# Mutating a nanobody against an Acinetobacter DUF600 protein

The target is a DUF600 domain-containing protein from Acinetobacter.

Target sequence: MNFLRKSELINSILQKIASLAVNDWRNIIYYTERLRDNNIGLRNKDTALCWVGDNLKLYTDDYPLRSSMEPYKTINILFEECEKSGDNWCALSLFLDHHGKYSSKFYYEGTPLLNGNDAELSKRLAEINPTENL

Starting nanobody, numbered sequentially along its chain: EVQLLESGGGLVQPGGSLRLSCAASGFYFFLSSMSWVRQAPGKGPEWVSAIDDYGGYTDYADSVKGRFTISRDNSKNTLYLQMNSLRAEDTAVYYCAKVLFDDPRVVLYRGQGTLVTVSS

Predicted complex (target, then binder):
């Protein structure tokens, strides 16, 4: 898969995240894992953290992306197209702020969300969020 | 470090009710699947109920369906089990457990437990 196509899909994913985010959001981390398992097929999990308001309070009352349209379908397209071209990532971390600044990180080994490794999951979430380590 | 602290156990008569609570810390509770597991005297652990990270999916062992209700309050990092119509067979130590996302019977961490005794 060429760089332009990958960038187009990431931008589409980020636009969906922004459009679905709860009111008054400031920062979002969207984190997803995809793992092929010989016995049960594709294991996958998406999750999101969202900070709201000027005080950057972590939103925990409900899932921070509203409703019926989820970015997971576009993430599945990205995963499948990458896989066909030998780009076999198993995790993707996305950071987005309300000014439109974003970053992304792909992981090629380890699925701490699926496997319940809290220490590694926390490390990955901190790596993508420039303000979480402050 | 992961900490899970159960409370609300006690002695109750058959047909009575109890509400168990579990205070969680040391992990992102609202991203985690949780279960209740119980262990009766002299028996192995038995999975009781599970709830997904945001509360949209719940599941129960056949032995407790219709009598027990699992719930969570993510803003308070707390898991609950409402137990109604209690029977002698429900006597056990009840454990709050953080579990695998896609297999809620696989316990990653559990607390020290709280004893529920159902007796006349």
């Amino acid at each position: 898969m060429n760089f332009l196509r990958k960038s187009e899909l990431i931008n589409s994913i980020l636009q969906k995240i922004a459009s679905l985010a709860v009111n008054d959001w400031r920062n979002i981390i969207y984190y997803t894992e995809r793992l092929r398992d010989n016995n049960i097929g594709l294991r996958n999990k998406d999750t999101a953290l969202c900070w709201v308001g000027d005080n950057l309070k972590l939103y925990t009352d409900d899932y921070p992306l509203r409703s019926s349209m989820e970015p997971y379908k576009t993430i599945n397209i990205l995963f499948e197209e990458c896989e066909k071209s030998g780009d076999n990532w198993c995790a993707l971390s996305l950071f987005l702020d309300h000014h439109g600044k974003y970053s992304s990180k792909f992981y090629y080994e380890g699925t701490p969300l699926l496997n319940g490794n809290d220490a590694e999951l926390s490390k990955r979430l901190a790596e993508i969020n420039p303000t979480e380590n402050l | 470090e992961v900490q899970l602290l159960e409370s609300g156990g006690g002695l109750v008569q058959p047909g009575g009710s109890l509400r168990l609570s579990c205070a969680a810390s040391g992990f992102y509770f609202f991203l985690s699947s949780m279960s209740w597991v119980r262990q009766a005297p002299g028996k192995g652990p038995e999975w009781v109920s599970a709830i997904d990270d945001y509360g949209g999916y719940t599941d129960y062992a056949d032995s407790v369906k219709g009598r027990f209700t699992i719930s969570r309050d993510n803003s308070k990092n707390t898991l609950y089990l409402q137990m109604n119509s209690l029977r002698a067979e429900d006597t056990a130590v009840y454990y709050c457990a953080k579990v695998l996302f896609d297999d809620p019977r696989v316990v990653l961490y559990r607390g020290q437990g709280t004893l529920v005794t159902v007796s006349s």

All structures and binding effects here are computed predictions, so experiments might show something different.

## Tyr54 to Gln, Lys98 to Asn, Phe101 to Tyr

What happens when the binder has glutamine in place of Tyr54, asparagine in place of Lys98 and tyrosine in place of Phe101?

Prediction: The modelled interaction gets much weaker, and the mutant cannot be placed reliably. In the starting design, Tyr54 in CDR2 rests against the target's Asp62 and Tyr63. In CDR3, Lys98 forms a salt bridge with target Asp118, and Phe101 lies against target Lys45. Any of the mutations could be responsible.

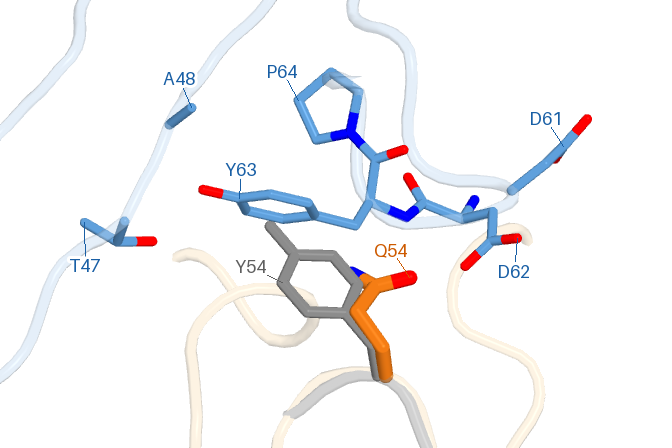
Glutamine (orange) in place of Tyr54 (gray), overlaid on the earlier pose, with target residues including Asp62 and Tyr63 in blue. Here and below, any dashes link polar atoms that lie close in one sampled model; the text goes by what most predictions agree on, which may be fewer bonds.

## Lys98 to Tyr

How does tyrosine in place of Lys98 fare alone?

Prediction: It comes out far behind the starting design, with no dependable pose. Tyrosine has no positive charge to offer target Asp118, which suggests that the salt bridge matters.

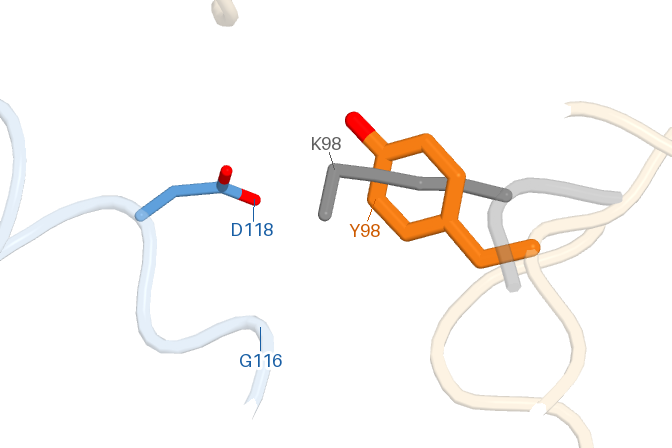
Tyrosine in place of Lys98, overlaid on the earlier pose near target Gly116 and Asp118.

## Leu108 to Ser

What does serine in place of Leu108 do in CDR3?

Prediction: A much weaker modelled interaction results, and the binder's position becomes uncertain. Leucine sits against target Gly116, and a small polar side chain may cover that stretch of backbone poorly.

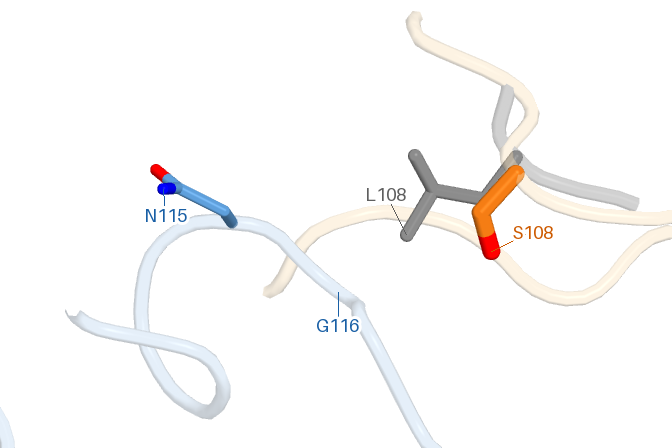
Serine in place of Leu108, beside target Asn115 and Gly116.

## Val106 to Thr

And threonine in place of Val106, in the same loop?

Prediction: This mutant comes out ahead and becomes the running best. Threonine keeps valine's branched shape and adds a hydroxyl, but neither residue steadily touches the target, so contacts do not explain the gain.

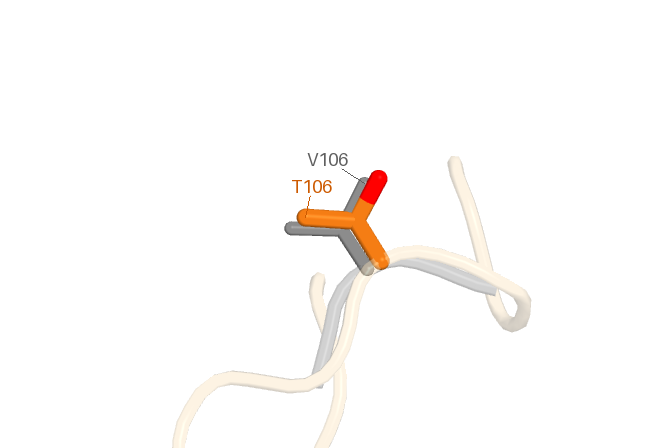
Threonine in place of Val106, with no target residue close enough to draw.

## Phe27 to His, Leu100 to Tyr, Phe101 to Tyr

With Thr106 carried forward, what follows from histidine in place of Phe27 and tyrosine in place of both Leu100 and Phe101?

Prediction: The modelled interaction gets weaker. In CDR1, His27 loses phenylalanine's contact with target Asp118, while Tyr100 and Tyr101 still meet target Asn115 and Lys45, respectively. Elsewhere, the binder gains contacts with target Leu49, Leu121 and Gly116, and its Asn74 leaves target Thr60. The loss at position 27 is a plausible cause, though it is not isolated.

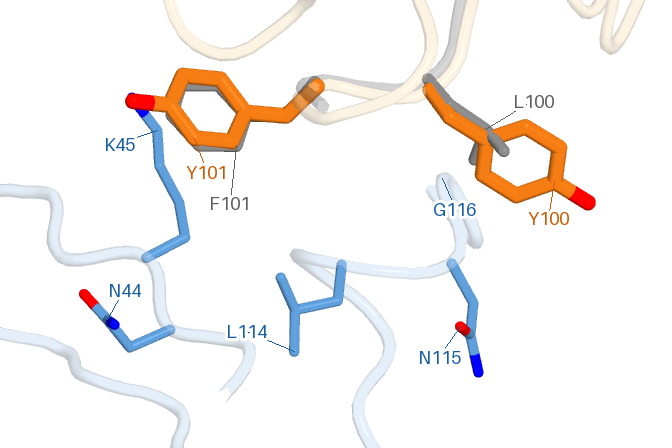
Tyrosines in place of Leu100 and Phe101, near target Lys45 and Asn115.

## Ser33 to Ala

What comes of alanine in place of Ser33, in CDR1?

Prediction: The modelled interaction gets stronger, and Ala33 joins the running best. Neither residue holds a target contact, but binder Tyr28 gains a hydrogen bond to target Ser122, and binder Phe101 and Asp102 settle against target Leu113 and Arg43, respectively. Removing the hydroxyl may let the loops sit differently.

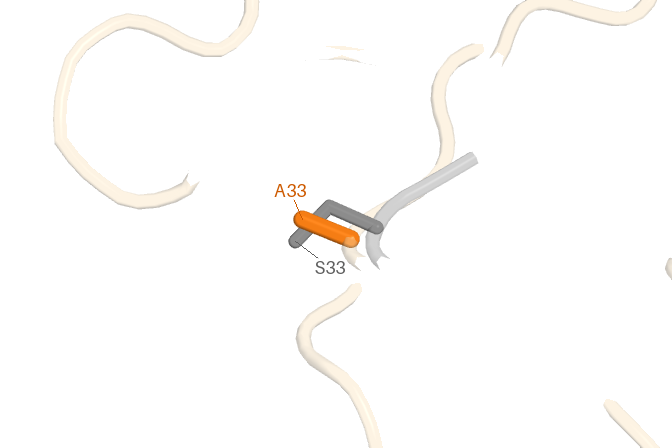
Alanine in place of Ser33, with no target residue near enough to show.

## Asp53 to Gln

How does CDR2 respond to glutamine in place of Asp53?

Prediction: The mutant falls far behind the running best and finds no convincing placement. Aspartate forms a salt bridge with target Lys45, and the longer, neutral glutamine probably cannot stand in for that charge pair.

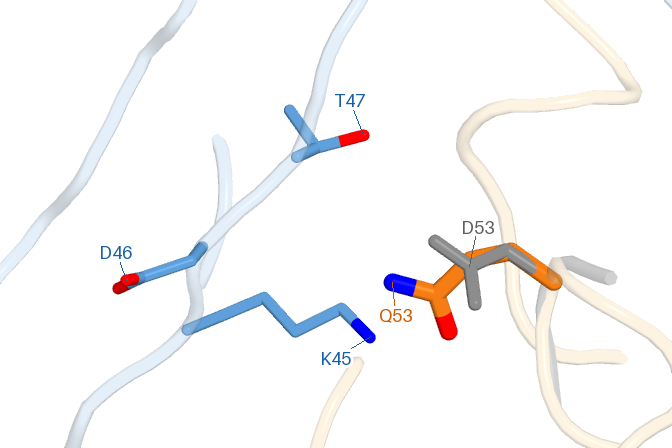
Glutamine in place of Asp53, overlaid on the earlier pose by target Lys45, Asp46 and Thr47.

## Leu31 to Pro

What about proline in place of Leu31, in CDR1?

Prediction: The modelled interaction gets much weaker, leaving no trustworthy pose. Leucine nestles against target Thr47 and Leu49. Proline has less reach and restricts the backbone, so it may disturb both this packing and the loop's shape.

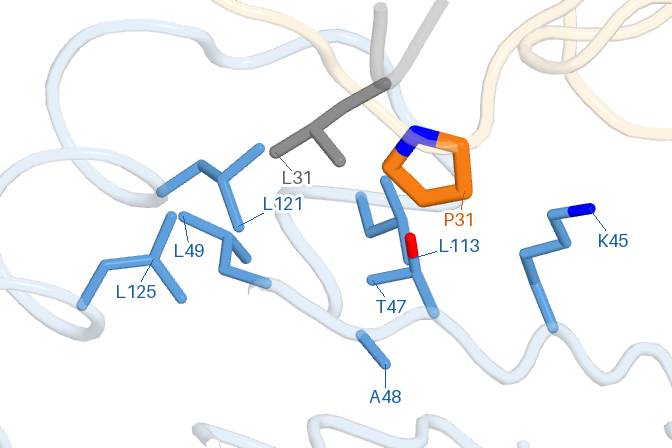
Proline in place of Leu31, overlaid on the earlier pose near target Thr47, Leu49 and Leu121.

## Phe30 to Met, Gly56 to Asp, Tyr109 to Asn

Where does a mutant land with methionine in place of Phe30, aspartate in place of Gly56 and asparagine in place of Tyr109?

Prediction: It comes out ahead, and all three mutations enter the running best. Flexible, nonpolar Met30 covers the same target patch as phenylalanine: Leu49, Leu58 and Thr60. Position 56 has no steady contact either way, and Asn109 gives up tyrosine's faint touch on target Asp118. Binder Tyr54 gains a hydrogen bond to target Thr47 and contact with Pro64, while binder Tyr28 loses its hydrogen bond to target Ser122. No single mutation can take the credit.

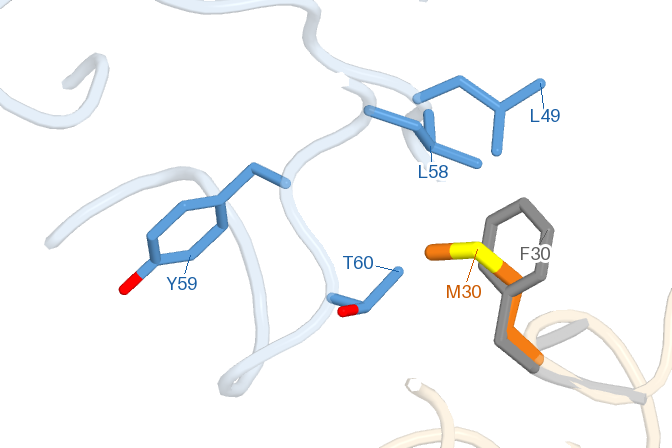
Methionine in place of Phe30, with target Leu49, Leu58, Tyr59 and Thr60.

## Phe27 to Tyr

What is the effect of tyrosine in place of Phe27?

Prediction: The modelled interaction is about the same, and the running best keeps Phe27. Both rings lie against target Asp118, so the added hydroxyl seems to contribute little.

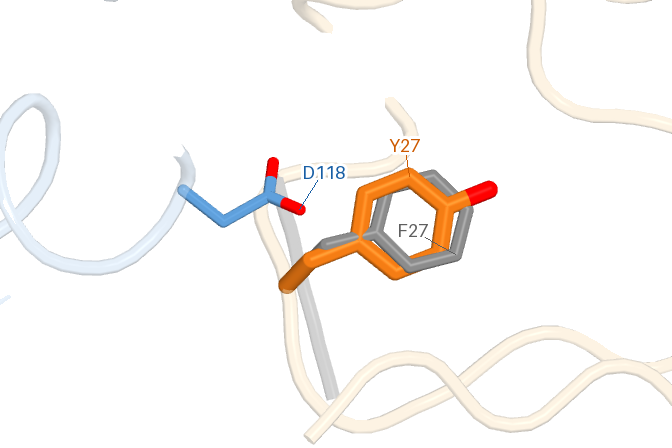
Tyrosine in place of Phe27, beside target Asp118.

## Tyr28 to Phe, Leu31 to His, Leu108 to Tyr

How do phenylalanine in place of Tyr28, histidine in place of Leu31 and tyrosine in place of Leu108 work together?

Prediction: They leave the mutant far behind, without a reliable bound arrangement. In the running best, Tyr28 meets target Ser122 and Leu125, Leu31 meets target Thr47 and Leu49, and Leu108 grazes target Asn115 and Gly116. Polar histidine may suit Leu31's largely nonpolar site badly, but the other mutations could matter as much.

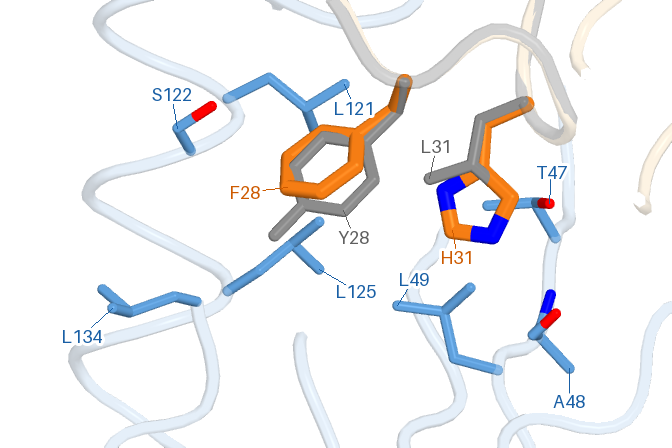
Histidine in place of Leu31 and phenylalanine in place of Tyr28, overlaid on the earlier pose near target Thr47, Leu49, Ser122 and Leu125.

## Tyr54 to Phe, Leu100 to Ala, Asp102 to Tyr

What if the binder carries phenylalanine in place of Tyr54, alanine in place of Leu100 and tyrosine in place of Asp102?

Prediction: The modelled interaction gets much weaker. Lacking a hydroxyl, Phe54 loses the hydrogen bonds to target Thr47 and the Ala48 backbone, and rests against target Tyr63 and Arg66. Ala100 leaves target Asn115 and only brushes Leu114. Tyr102 trades the salt bridge with target Arg43 for contact with Asn115. The lost polar pairings probably hurt, though their shares cannot be separated.

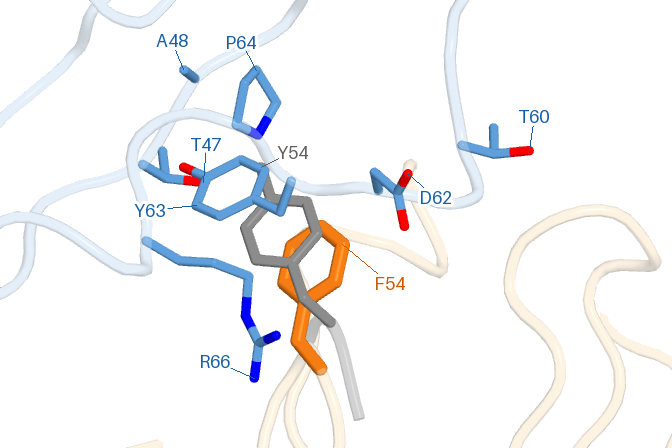
Phenylalanine in place of Tyr54, near target Thr47, Ala48, Tyr63 and Arg66.

## Tyr54 to His, Asp102 to Ser, Leu108 to Tyr

What results from histidine in place of Tyr54, serine in place of Asp102 and tyrosine in place of Leu108?

Prediction: This combination comes out far behind, its placement unresolved. Histidine may be too short to reach target Thr47 and Ala48, and serine has no charge for target Arg43. The bulkier residue at 108 could also contribute.

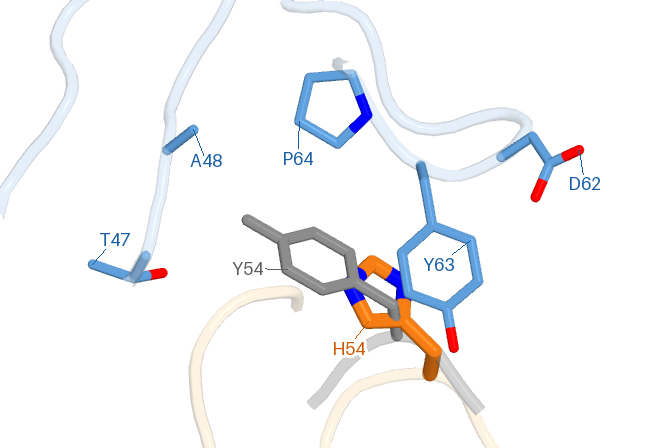
Histidine in place of Tyr54, near target Thr47, Ala48 and Tyr63.

## Tyr28 to Phe, Met30 to Phe, Phe101 to His

How does the binder fare with phenylalanine in place of both Tyr28 and Met30, and histidine in place of Phe101?

Prediction: Its modelled interaction gets weaker. Phe28 keeps target Ser122 and Leu125, and Phe30 keeps target Leu49, Leu58 and Thr60. The smaller, more polar His101 stays on target Lys45 but loses Leu113, a possible cause that this mutant does not isolate.

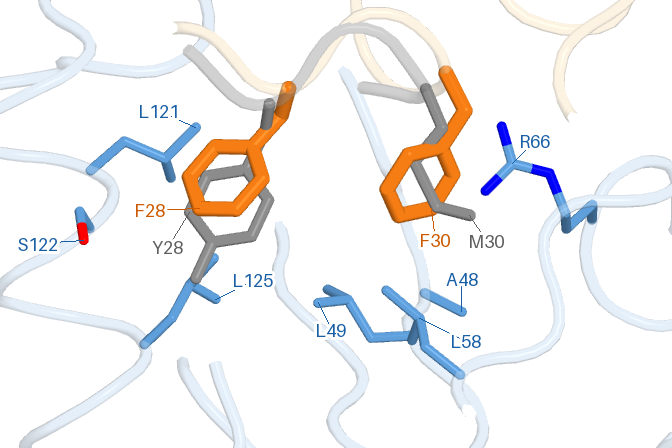
Phenylalanines in place of Tyr28 and Met30, near target Leu49, Leu58, Ser122 and Leu125.

## Tyr54 to Leu, Leu100 to Glu, Phe101 to Ile

What do leucine in place of Tyr54, glutamate in place of Leu100 and isoleucine in place of Phe101 bring?

Prediction: The mutant ends up far behind, and no credible complex emerges. Leucine's side chain cannot hydrogen bond to target Thr47 or Ala48, glutamate puts a charge where leucine meets target Asn115, and isoleucine removes the ring against target Lys45 and Leu113. Each may play a part.

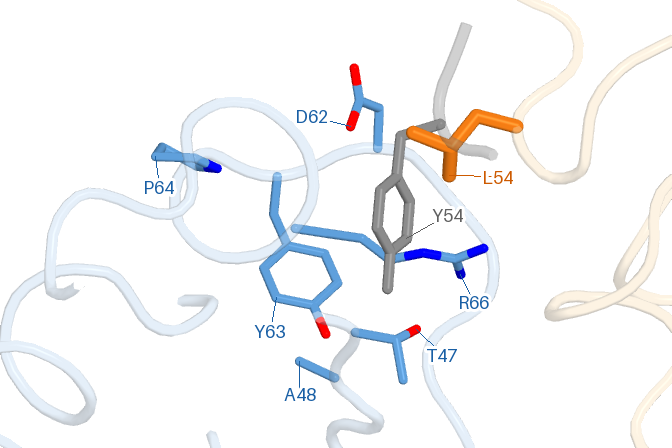
Leucine in place of Tyr54, near target Thr47, Ala48, Tyr63 and Pro64.

## Phe101 to Ala

What does alanine in place of Phe101 do by itself?

Prediction: The modelled interaction gets weaker. Alanine hardly reaches target Lys45 and loses Leu113, suggesting that a large ring helps by covering the nonpolar parts of both side chains.

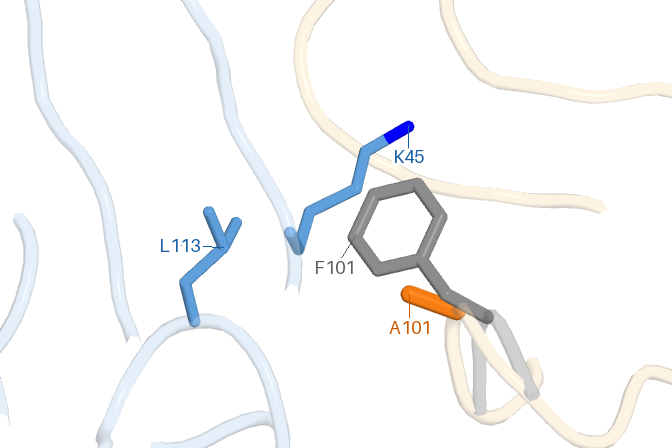
Alanine in place of Phe101, with target Lys45 and Leu113.

## Leu108 to Asn

How does asparagine in place of Leu108 compare with the running best?

Prediction: It comes out far behind, with no well-defined pose. Leucine only skims target Asn115 and Gly116, too lightly to explain such a drop. Since serine also does poorly here, a nonpolar side chain may help hold CDR3 in shape.

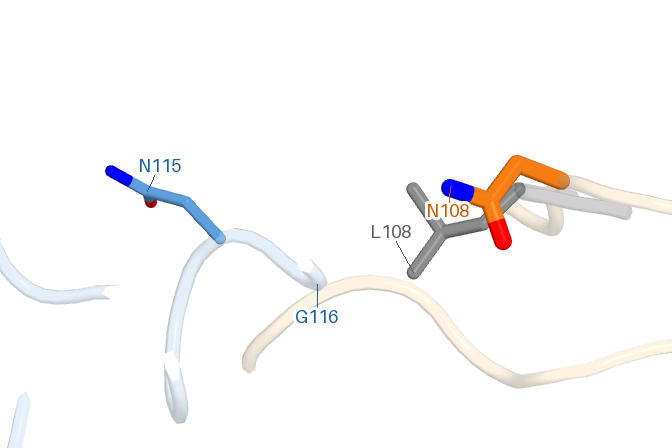
Asparagine in place of Leu108, overlaid on the earlier pose by target Asn115 and Gly116.

## What this target wants from a binder

The overall best carries Met30, Ala33, Asp56, Thr106 and Asn109. It comes out far ahead of the starting design in the prediction, with a confidently modelled interface.

Final sequence: EVQLLESGGGLVQPGGSLRLSCAASGFYFMLSAMSWVRQAPGKGPEWVSAIDDYGDYTDYADSVKGRFTISRDNSKNTLYLQMNSLRAEDTAVYYCAKVLFDDPRTVLNRGQGTLVTVSS

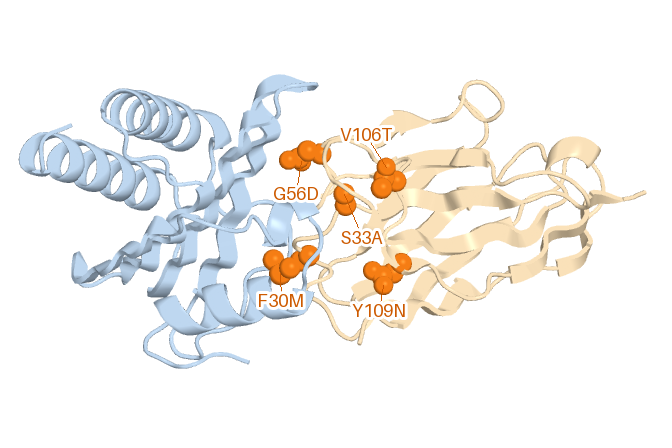
The whole final complex, with the target pale blue, the binder pale orange and side chains that differ from the start as orange spheres.

The predictions favor a binder that matches three target charges: Asp53 facing target Lys45, Lys98 facing target Asp118, and Asp102 facing target Arg43. Lys98 also hydrogen bonds to the target's Gly116 backbone. Single mutations support the first two pairs, while Asp102 changes only in combinations. That caveat also applies to binder Tyr54, which combines hydrogen bonds to target Thr47 and Ala48 with packing along Asp62, Tyr63 and Pro64.

Around these polar anchors, the favored binder offers nonpolar surface: rings at 27, 28 and 101, methionine at 30, and leucines at 31, 100 and 108. Its predicted gains come largely from mutants that leave the contacting side chains alone, as Ala33 and Thr106 show. The predictions argue against neutral replacements for the salt-bridging residues, proline at 31, alanine at 101 and small polar side chains at 108.